Biochemist: The target is YALI0D11125p, from the yeast Yarrowia, and the binder is an 81-residue minibinder.
Target sequence: MSFPTTPRINSGLLGDFYGKTVRIIGKVESQDGEIVNLDANGPVKVKSDGSDYVVGHFYEVVGKVEGSDQIVGLTATDFGENINPEQVKKLVGYCQKFPSVFGEA
Starting binder sequence: GEVEEAELVFPAEDDESVRTEVKKAVEEIENGEVEDIVIIIPDGRYLVVVKVKKGNKEIFYSLDFKLDKKVVKASRVVENQ

This is the structural model for those sequences.
């Protein structure tokens, strides 16, 4: 099986995961129709199913990477406003270094 | 490094004490010093990573829990060098 884990990445890692399903924690900057613009240590576009995202909230989005700056959103969890982006950046770093430990969230 | 399961036991505490209690529990298990701790609190959950440095070893814990539990499962891995 090639899908036992869903790696956590950010904007800068999108190019390394083309065609893969990933987890991204980011803050919603705007929503323009089906496109949600996240800040996940850089820009990420999420093609949603039309669900409303709350601007200013952090979400964890599970999605498939379809481009250098875009994922197709499969699910999303509202993490609220009280998330420290510096801690998220550290978490992603650890998840990338040790994927076998951090395959579940 | 190989991934192992570990169990941590916490007193029932509030959000402010989670960092201190996680640090104490891991340092007691490893007999080492916590070098870094990352905590993210989505919607009343705790996503926590703990890094312990012990000589030439680095030990990492990953936890995902709610405070309504006394026993928390963790994933633990040891890296040498």
């Amino acid at each position: 099986m090639s899908f036992p884990t869903t790696p956590r990445i950010n904007s800068g890692l999108l190019g390394d995961f083309y065609g893969k399903t990933v987890r991204i924690i980011g803050k919603v900057e705007s929503q323009d129709g089906e496109i949600v613009n996240l800040d996940a240590n850089g820009p990420v576009k999420v093609k949603s199913d039309g669900s409303d995202y709350v601007v200013g909230h952090f979400y964890e989005v599970v999605g498939k990477v379809e481009g250098s700056d875009q994922i197709v959103g499969l699910t999303a969890t509202d993490f609220g406003e009280n998330i420290n982006p510096e801690q998220v950046k550290k978490l992603v770093g650890y998840c990338q270094k040790f994927p076998s430990v951090f395959g579940e969230a | 490094g190989e991934v192992e399961e570990a169990e941590l036991v916490f007193p029932a505490e509030d959000d402010e004490s989670v960092r201190t209690e996680v640090k104490k529990a891991v340092e007691e298990i490893e007999n080492g010093e916590v070098e870094d701790i990352v905590i993210i609190i989505p919607d009343g959950r705790y996503l926590v990573v703990v890094k312990v440095k012990k000589g030439n070893k680095e030990i990492f814990y990953s936890l995902d829990f709610k405070l309504d539990k006394k026993v928390v499962k963790a994933s633990r891995v040891v890296e040498n060098q």
Structures and outcomes here are computed, not measured: each change in binding reflects how a structure prediction model scores that variant's interface. In the first round, the binder gets D to K at position 43, in a loop, and K to V at position 51, on strand 3. What happens?

Structural biologist: The pair is predicted to strengthen binding, so both substitutions enter the reference. D43 only grazes the target's F79, whereas K43 forms a salt bridge with D78 and lies against D78, F79 and G80. V51 keeps K51's contact with Y94. Elsewhere, the binder's E58 gains a salt bridge with K97. A likely reason is charge: lysine suits acidic D78 better than aspartate does, though the round doesn't separate the two substitutions.

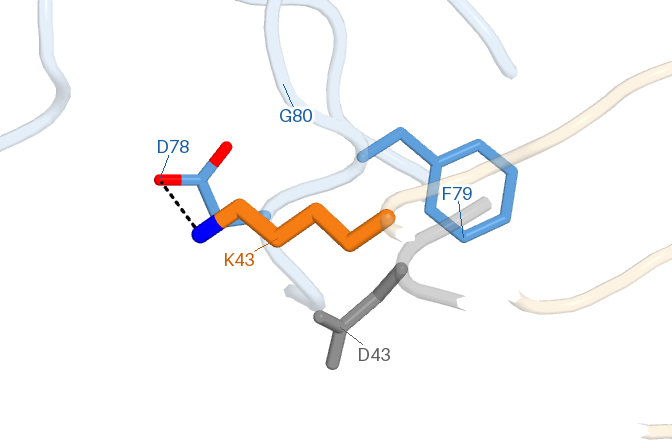
Close-up of D to K at position 43, with the old side chain gray, the new one orange and target residues D78, F79 and G80 blue. The close-ups each come from a single predicted structure, whose polar contacts are dashed; a bond that most other predictions lack is treated as absent in the text.

Biochemist: Next come four together: I to Y at position 40 on strand 2, K to L at position 43, and E to Y at position 58 and F to Y at position 60, both on strand 4.

Structural biologist: The predicted effect is strongly negative, and the reference stands. I40 sits against I83, Q87, V88 and L91. Y40 keeps only L91 of these, meeting I25, E60 and F79 instead and hydrogen-bonding to E60. L43 loses the salt bridge with D78, Y58 loses the one with K97, and Y60 drops F102. The whole pose shifts, and I39's backbone hydrogen bond to Q87 goes. Perhaps the larger, more polar tyrosine at 40 fits poorly, but four changes at once leave that open.

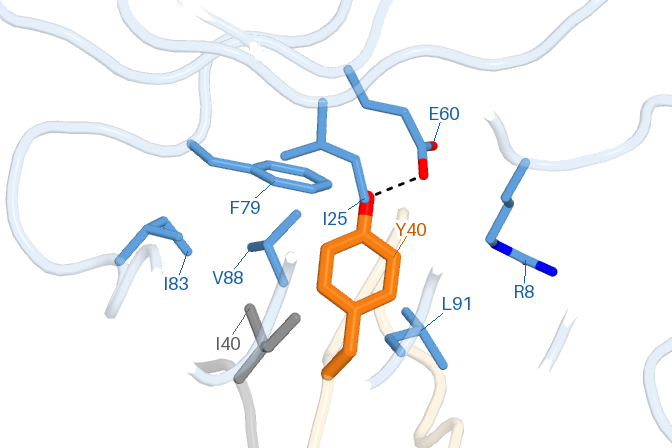
Close-up of I to Y at position 40, with target residues R8, I25, E60, F79, I83, V88 and L91.

Biochemist: Now D to N at position 36 on strand 2, P to K at position 42 in the loop, and two on strand 5: V to A at position 77 and E to Y at position 79.

Structural biologist: Binding is predicted to weaken greatly, so none is kept. In the reference, D36 pairs with K90 and hydrogen-bonds to Y94, P42 rests on F79, V77 on V101 and E79 on F98. The model can't place the variant with confidence, so its new contacts can't be read. One plausible factor is that asparagine lacks the charge to pair with K90.

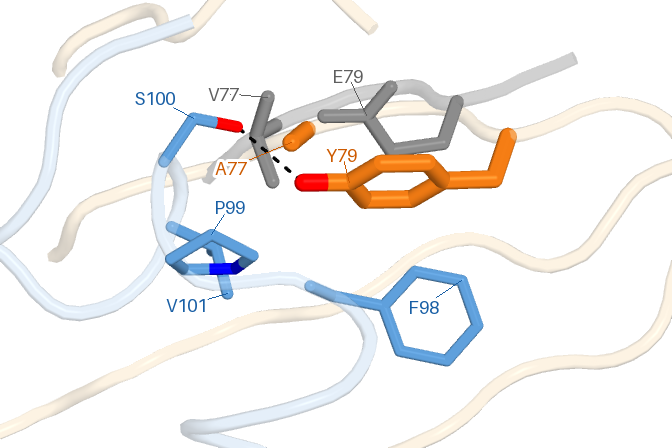
Close-up of E to Y at position 79 and V to A at position 77, with target residues F98, P99, S100 and V101.

Biochemist: What about R to A at position 19 on helix 1, with F to H at position 60?

Structural biologist: This pair is also predicted to weaken binding by a large margin, and the reference is unchanged. R19 makes only slight contact with Q87, and A19 makes none that lasts. H60 still meets Y94 and F98 but exchanges F102 for V101. Histidine is smaller and more polar than phenylalanine, which may suit these mostly hydrophobic neighbors less well. Even so, the contacts alone don't account for so large a drop.

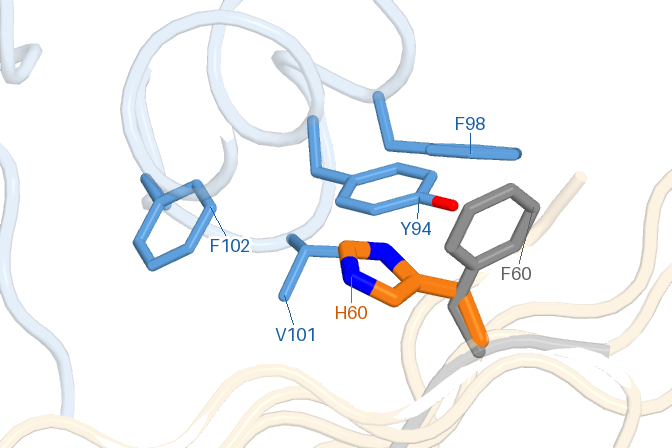
Close-up of F to H at position 60, with target residues Y94, F98, V101 and F102.

Biochemist: The next round stays in the loop: I to L at position 41 and P to H at position 42.

Structural biologist: The predicted effect is negative, and large; neither is adopted. Oddly, both positions keep their own contacts: L41 still brushes N82 and I83, and H42 still rests on F79. The loss appears next door, where K43 gives up its salt bridge with D78 and its contact with F79. The substitutions may disturb the loop that presents K43, but which one matters is unclear.

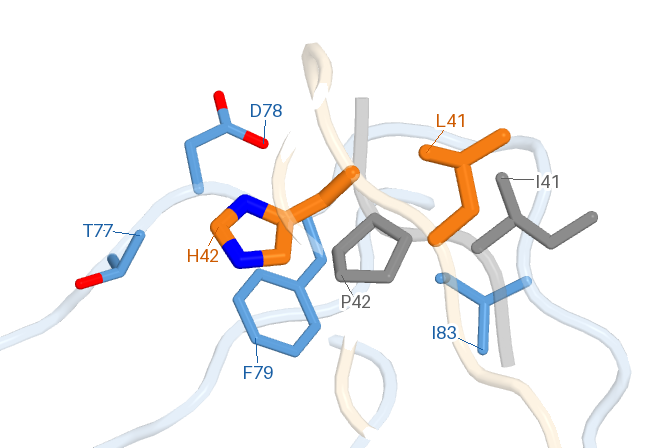
Close-up of P to H at position 42 and I to L at position 41, with target residues T77, D78, F79 and I83.

Biochemist: Try V to D at position 3 on strand 1, together with E to G at position 58.

Structural biologist: A large predicted weakening, so the reference holds. V3 lies against S100 and V101, and E58 pairs with K97. The model finds no trustworthy placement for the variant. A charged aspartate is probably a poor neighbor for V101, and glycine has no side chain to reach K97.

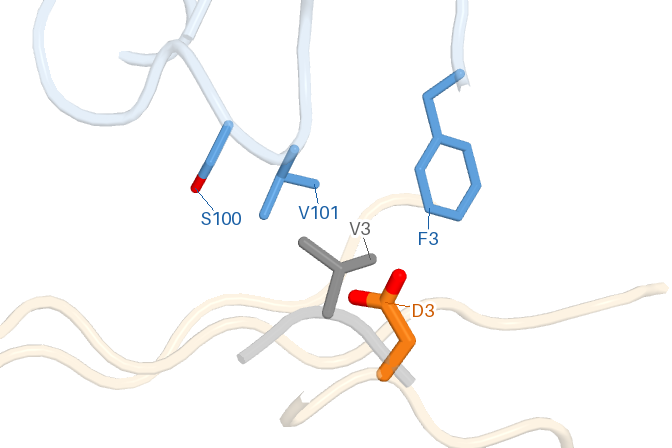
Close-up of V to D at position 3, the variant laid onto the earlier design's pose, with target residues F3, S100 and V101.

Biochemist: Tyrosine returns at positions 40 and 60, replacing I and F, now with E to T at position 58 and E to S at position 79.

Structural biologist: Again binding is predicted to weaken greatly, and nothing is carried forward. Y40 now only skims F79, N82 and I83, losing Q87, V88 and L91. T58 has no lasting contact, Y60 loses F102, and S79 stays on F98. I39's backbone hydrogen bond to Q87 disappears too. As before, tyrosine's size and polarity may be awkward at 40, but the round can't isolate it.

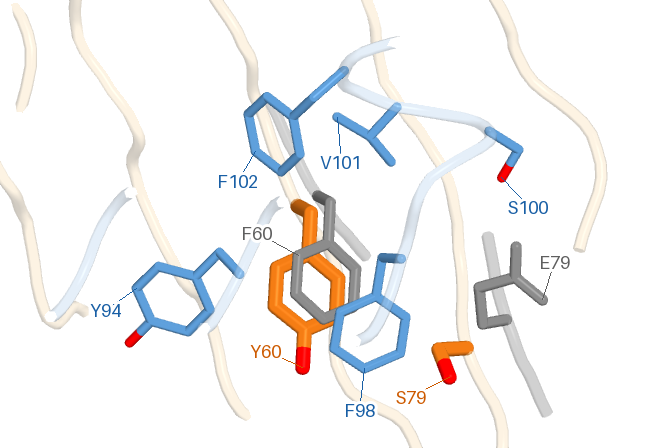
Close-up of F to Y at position 60 and E to S at position 79, with target residues Y94, F98, S100, V101 and F102.

Biochemist: Then a small polar residue at 40, I to S, with D to L at position 15 on helix 1.

Structural biologist: The predicted effect is strongly negative, so the reference remains. D15 has no steady contact with the target to lose, while I40 touches I83, Q87, V88 and L91. The variant gets no reliable pose. Serine is small and polar, so it probably can't replace isoleucine's hydrophobic contact.

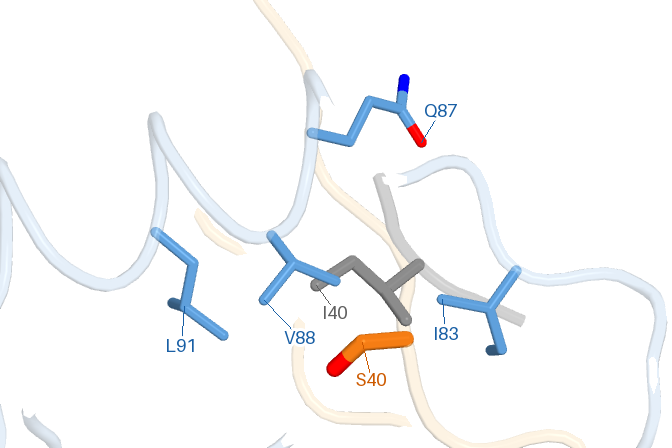
Close-up of I to S at position 40, with target residues I83, Q87, V88 and L91.

Biochemist: Four more: I to Y at position 41, L to Q at position 47 on strand 3, Y to M at position 61 on strand 4, and E to L at position 79.

Structural biologist: This set is predicted to weaken binding, though less drastically than the last several, and it is dropped. Q47 exchanges L47's contact with F79 for a hydrogen bond to R8. Y41 and M61 touch the target only lightly, as their predecessors do, and L79 stays on F98. Elsewhere, I40 loses I83 and E58 loses its salt bridge with K97. Those losses may outweigh the new hydrogen bond.

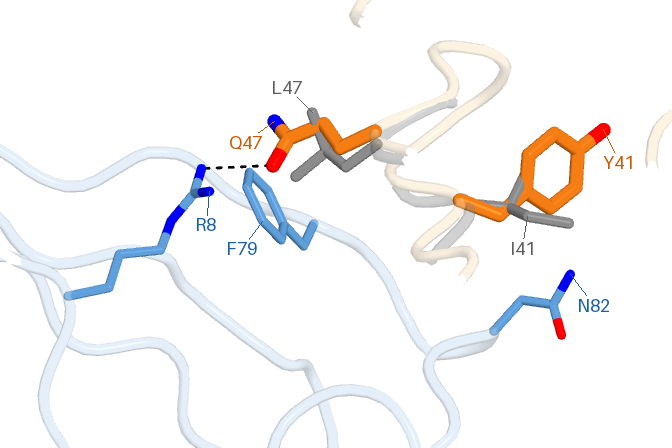
Close-up of L to Q at position 47 and I to Y at position 41, with target residues R8, F79 and N82.

Biochemist: How does the strand face take I to R at position 40, V to E at position 49, E to S at position 58 and F to Q at position 60?

Structural biologist: Badly, by prediction: binding weakens greatly and the reference stays. I40, V49 and F60 all make hydrophobic contacts, V49 with Y94 and F102. The variant has no dependable pose. Putting two charged residues and a polar one in their places probably costs much of that contact.

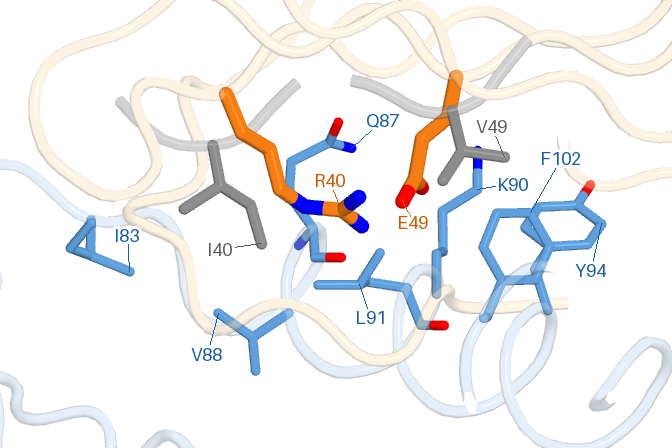
Close-up of I to R at position 40 and V to E at position 49, the variant laid onto the earlier design's pose, with target residues I83, Q87, V88, K90, L91, Y94 and F102.

Biochemist: Two tyrosines next: V to Y at position 3 and R to Y at position 45 in the loop.

Structural biologist: The pair is predicted to weaken binding, and neither is kept. Y3 loses V3's contacts with S100 and V101. Y45 grazes F79 just as R45 does, and V49 comes away from F102. Tyrosine's bulk may not fit at position 3.

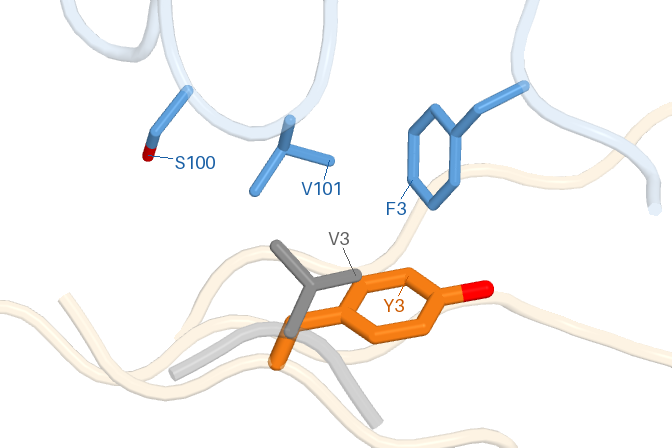
Close-up of V to Y at position 3, with target residues F3, S100 and V101.

Biochemist: And R to F at position 45 with Y to N at position 61?

Structural biologist: Binding is predicted to weaken by a large margin, leaving the reference as it is. That is hard to explain, since R45 only brushes F79 and Y61 only brushes F102. The variant has no confident placement, so its contacts offer no reason.

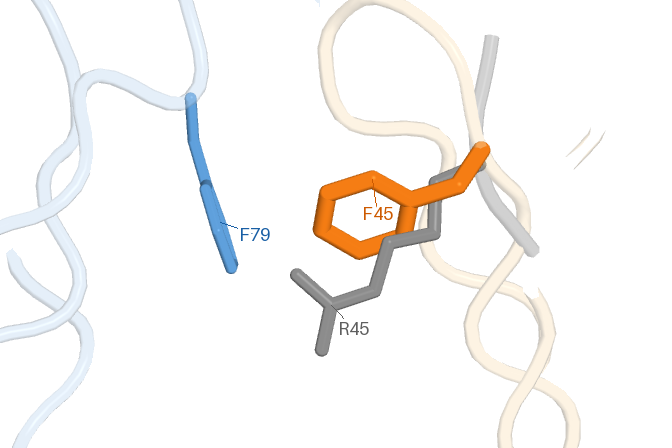
Close-up of R to F at position 45, with target residue F79.

Biochemist: Next, I to V at both 39 and 40 on strand 2, plus E to T at position 58 and L to M at position 63 on strand 4.

Structural biologist: The predicted effect is positive, and all four join the reference. V39 keeps the backbone hydrogen bond to Q87. V40 holds Q87 and V88 but releases I83 and L91. T58 gives up the salt bridge with K97, and M63 barely reaches S2. In return, D15 hydrogen-bonds to N82, R19 to Q87, and K43's backbone to F79's. Perhaps these new polar contacts compensate for the losses. Valine, smaller than isoleucine but still hydrophobic, is tolerated at 40 in this set.

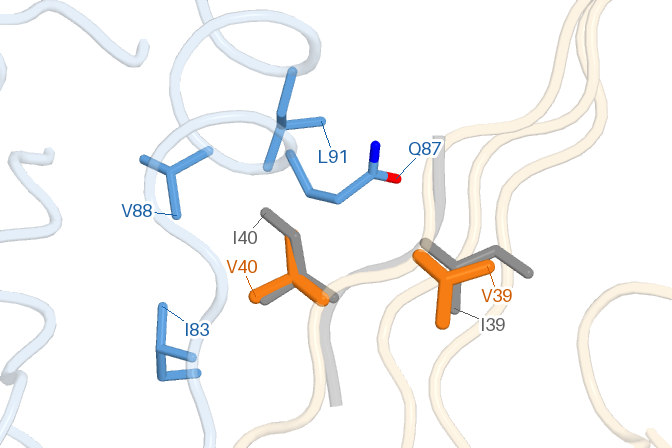
Close-up of I to V at positions 40 and 39, with target residues I83, Q87, V88 and L91.

Biochemist: From that new reference: D to L at position 15, V to K at position 38 on strand 2, P to A at position 42 and V to I at position 51.

Structural biologist: A large predicted weakening, so all four are left out. D15 now has its hydrogen bond to N82 to lose, and V38 touches Q87, K90, L91 and Y94. The model offers no confident pose. A lysine at 38 would probably be repelled by K90, which carries the same charge.

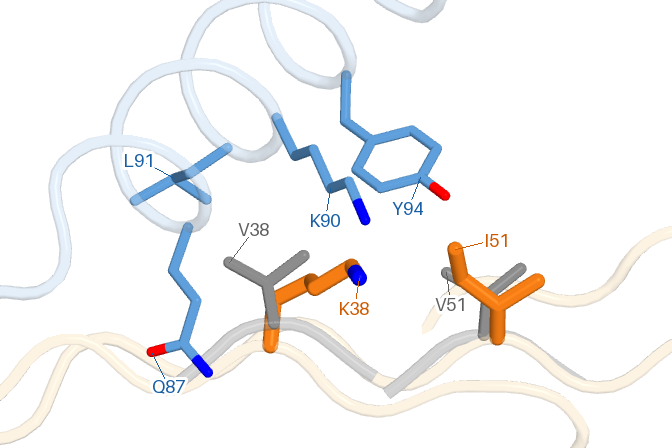
Close-up of V to K at position 38 and V to I at position 51, with target residues Q87, K90, L91 and Y94.

Biochemist: Now more hydrophobic residues: I to L at position 41, P to I at position 42, and K to L at position 73 and A to L at position 74, both on strand 5.

Structural biologist: They are predicted to weaken binding, and the reference keeps its residues. I42 still rests on F79, but L73 loses K73's light touch on S2, and L74 finds nothing steady. The hydrogen bonds from D15 to N82 and R19 to Q87 vanish, which may be part of the cost.

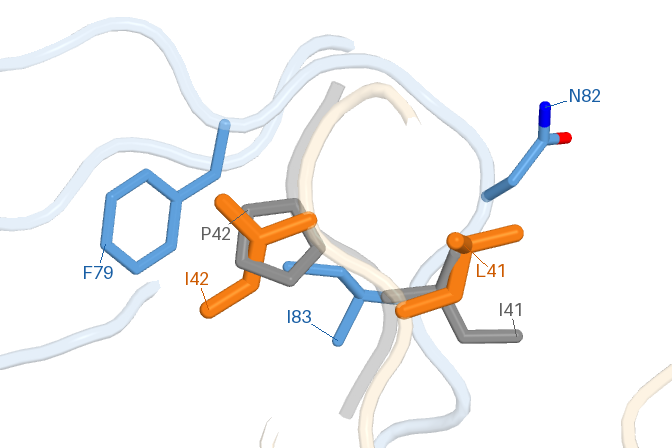
Close-up of P to I at position 42 and I to L at position 41, with target residues F79, N82 and I83.

Biochemist: What do L to E at position 47 and V to I at position 77 do?

Structural biologist: Together they are predicted to strengthen binding, and both are carried forward. L47 by now only skims R8 and L91, while E47 forms a salt bridge with R8. I77 keeps V77's contacts with F3 and V101. Opposite charges at 47 and R8 likely help, though I77's share can't be separated.

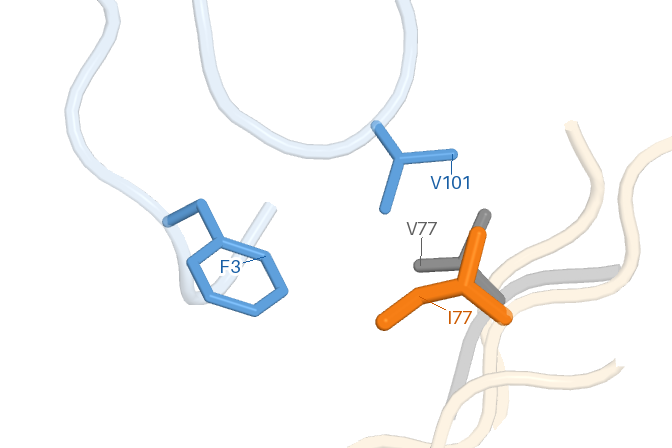
Close-up of V to I at position 77, with target residues F3 and V101.

Biochemist: Position 60 again, F to Y, this time with D to L at position 64 on strand 4.

Structural biologist: The predicted effect is negative, so F60 and D64 stay. Y60 keeps F98 and gains Y94 and K97, but loses V101 and F102. Neither D64 nor L64 has a steady target contact. E79 also loses its hydrogen bond to S100. The added hydroxyl may be unwelcome beside V101 and F102.

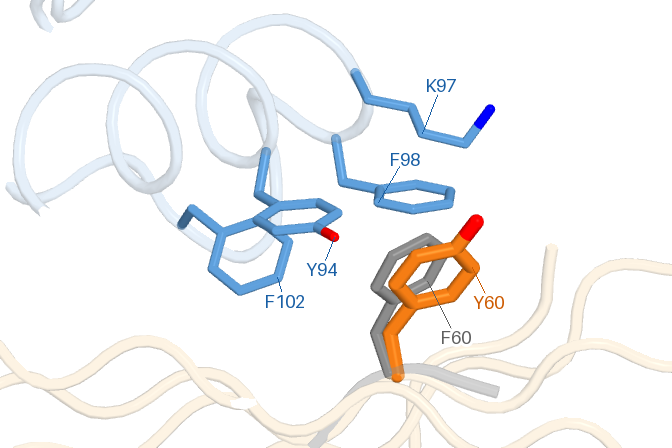
Close-up of F to Y at position 60, the old binder laid onto the new pose, with target residues Y94, K97, F98 and F102.

Biochemist: And two conservative ones: V to I at position 3 and D to E at position 36?

Structural biologist: Binding is predicted to weaken greatly, and neither is adopted. E36 keeps both the salt bridge with K90 and the hydrogen bond to Y94, but it no longer lies against either residue, and the pose shifts. Position 3 has no steady contact before or after. Glutamate's extra length may be the problem, though the contacts don't settle it.

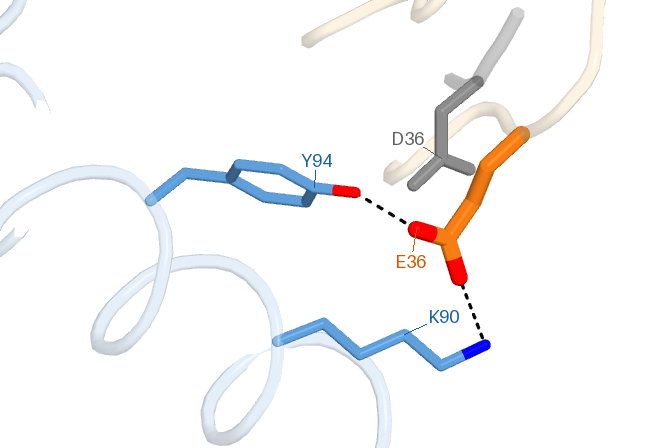
Close-up of D to E at position 36, with target residues K90 and Y94.

Biochemist: So which design ends up best?

Structural biologist: The one from the round with E47 and I77, predicted to bind far more strongly than the start. It also carries K43, V51, V39, V40, T58 and M63.
Final binder sequence: GEVEEAELVFPAEDDESVRTEVKKAVEEIENGEVEDIVVVIPKGRYEVVVVVKKGNKTIFYSMDFKLDKKVVKASRIVENQ

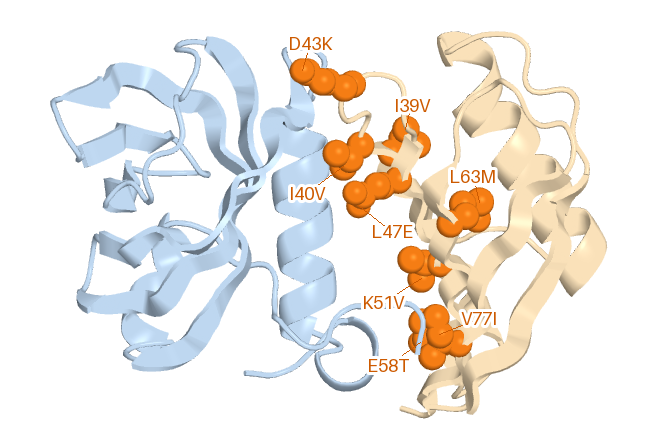
The whole final complex, with the target pale blue, the binder pale orange and the side chains that differ from the start shown as orange spheres.

Biochemist: What does this target want from a binder, then?

Structural biologist: The predictions favor a hydrophobic strand face edged with well-matched charges. On strand 2, V38 and V40 meet the helix around Q87 and L91. Every set putting tyrosine, serine or arginine at 40 does much worse. On strands 3 to 5, V49, V51, F60 and I77 cover Y94, F98, V101, F102 and F3; tyrosine, histidine and glutamine at 60 all appear in losing sets.

Biochemist: And the charges?

Structural biologist: D36 faces K90, K43 faces D78 and E47 faces R8. Asparagine and glutamate at 36 both come with large losses, so charge alone may not be enough there. E79 is worth keeping, since tyrosine, serine and leucine there all fall in losing sets. P42 likewise: no set that replaces it gains. The salt bridge from E58 to K97 looks dispensable, because the set with T58 improves.

Biochemist: How firm is that?

Structural biologist: Every round combines at least two substitutions, so these are leanings, not isolated effects. The predictions favor avoiding charged or polar residues at 40 and 60, keeping D36 and K43, and changing the loop around P42 sparingly.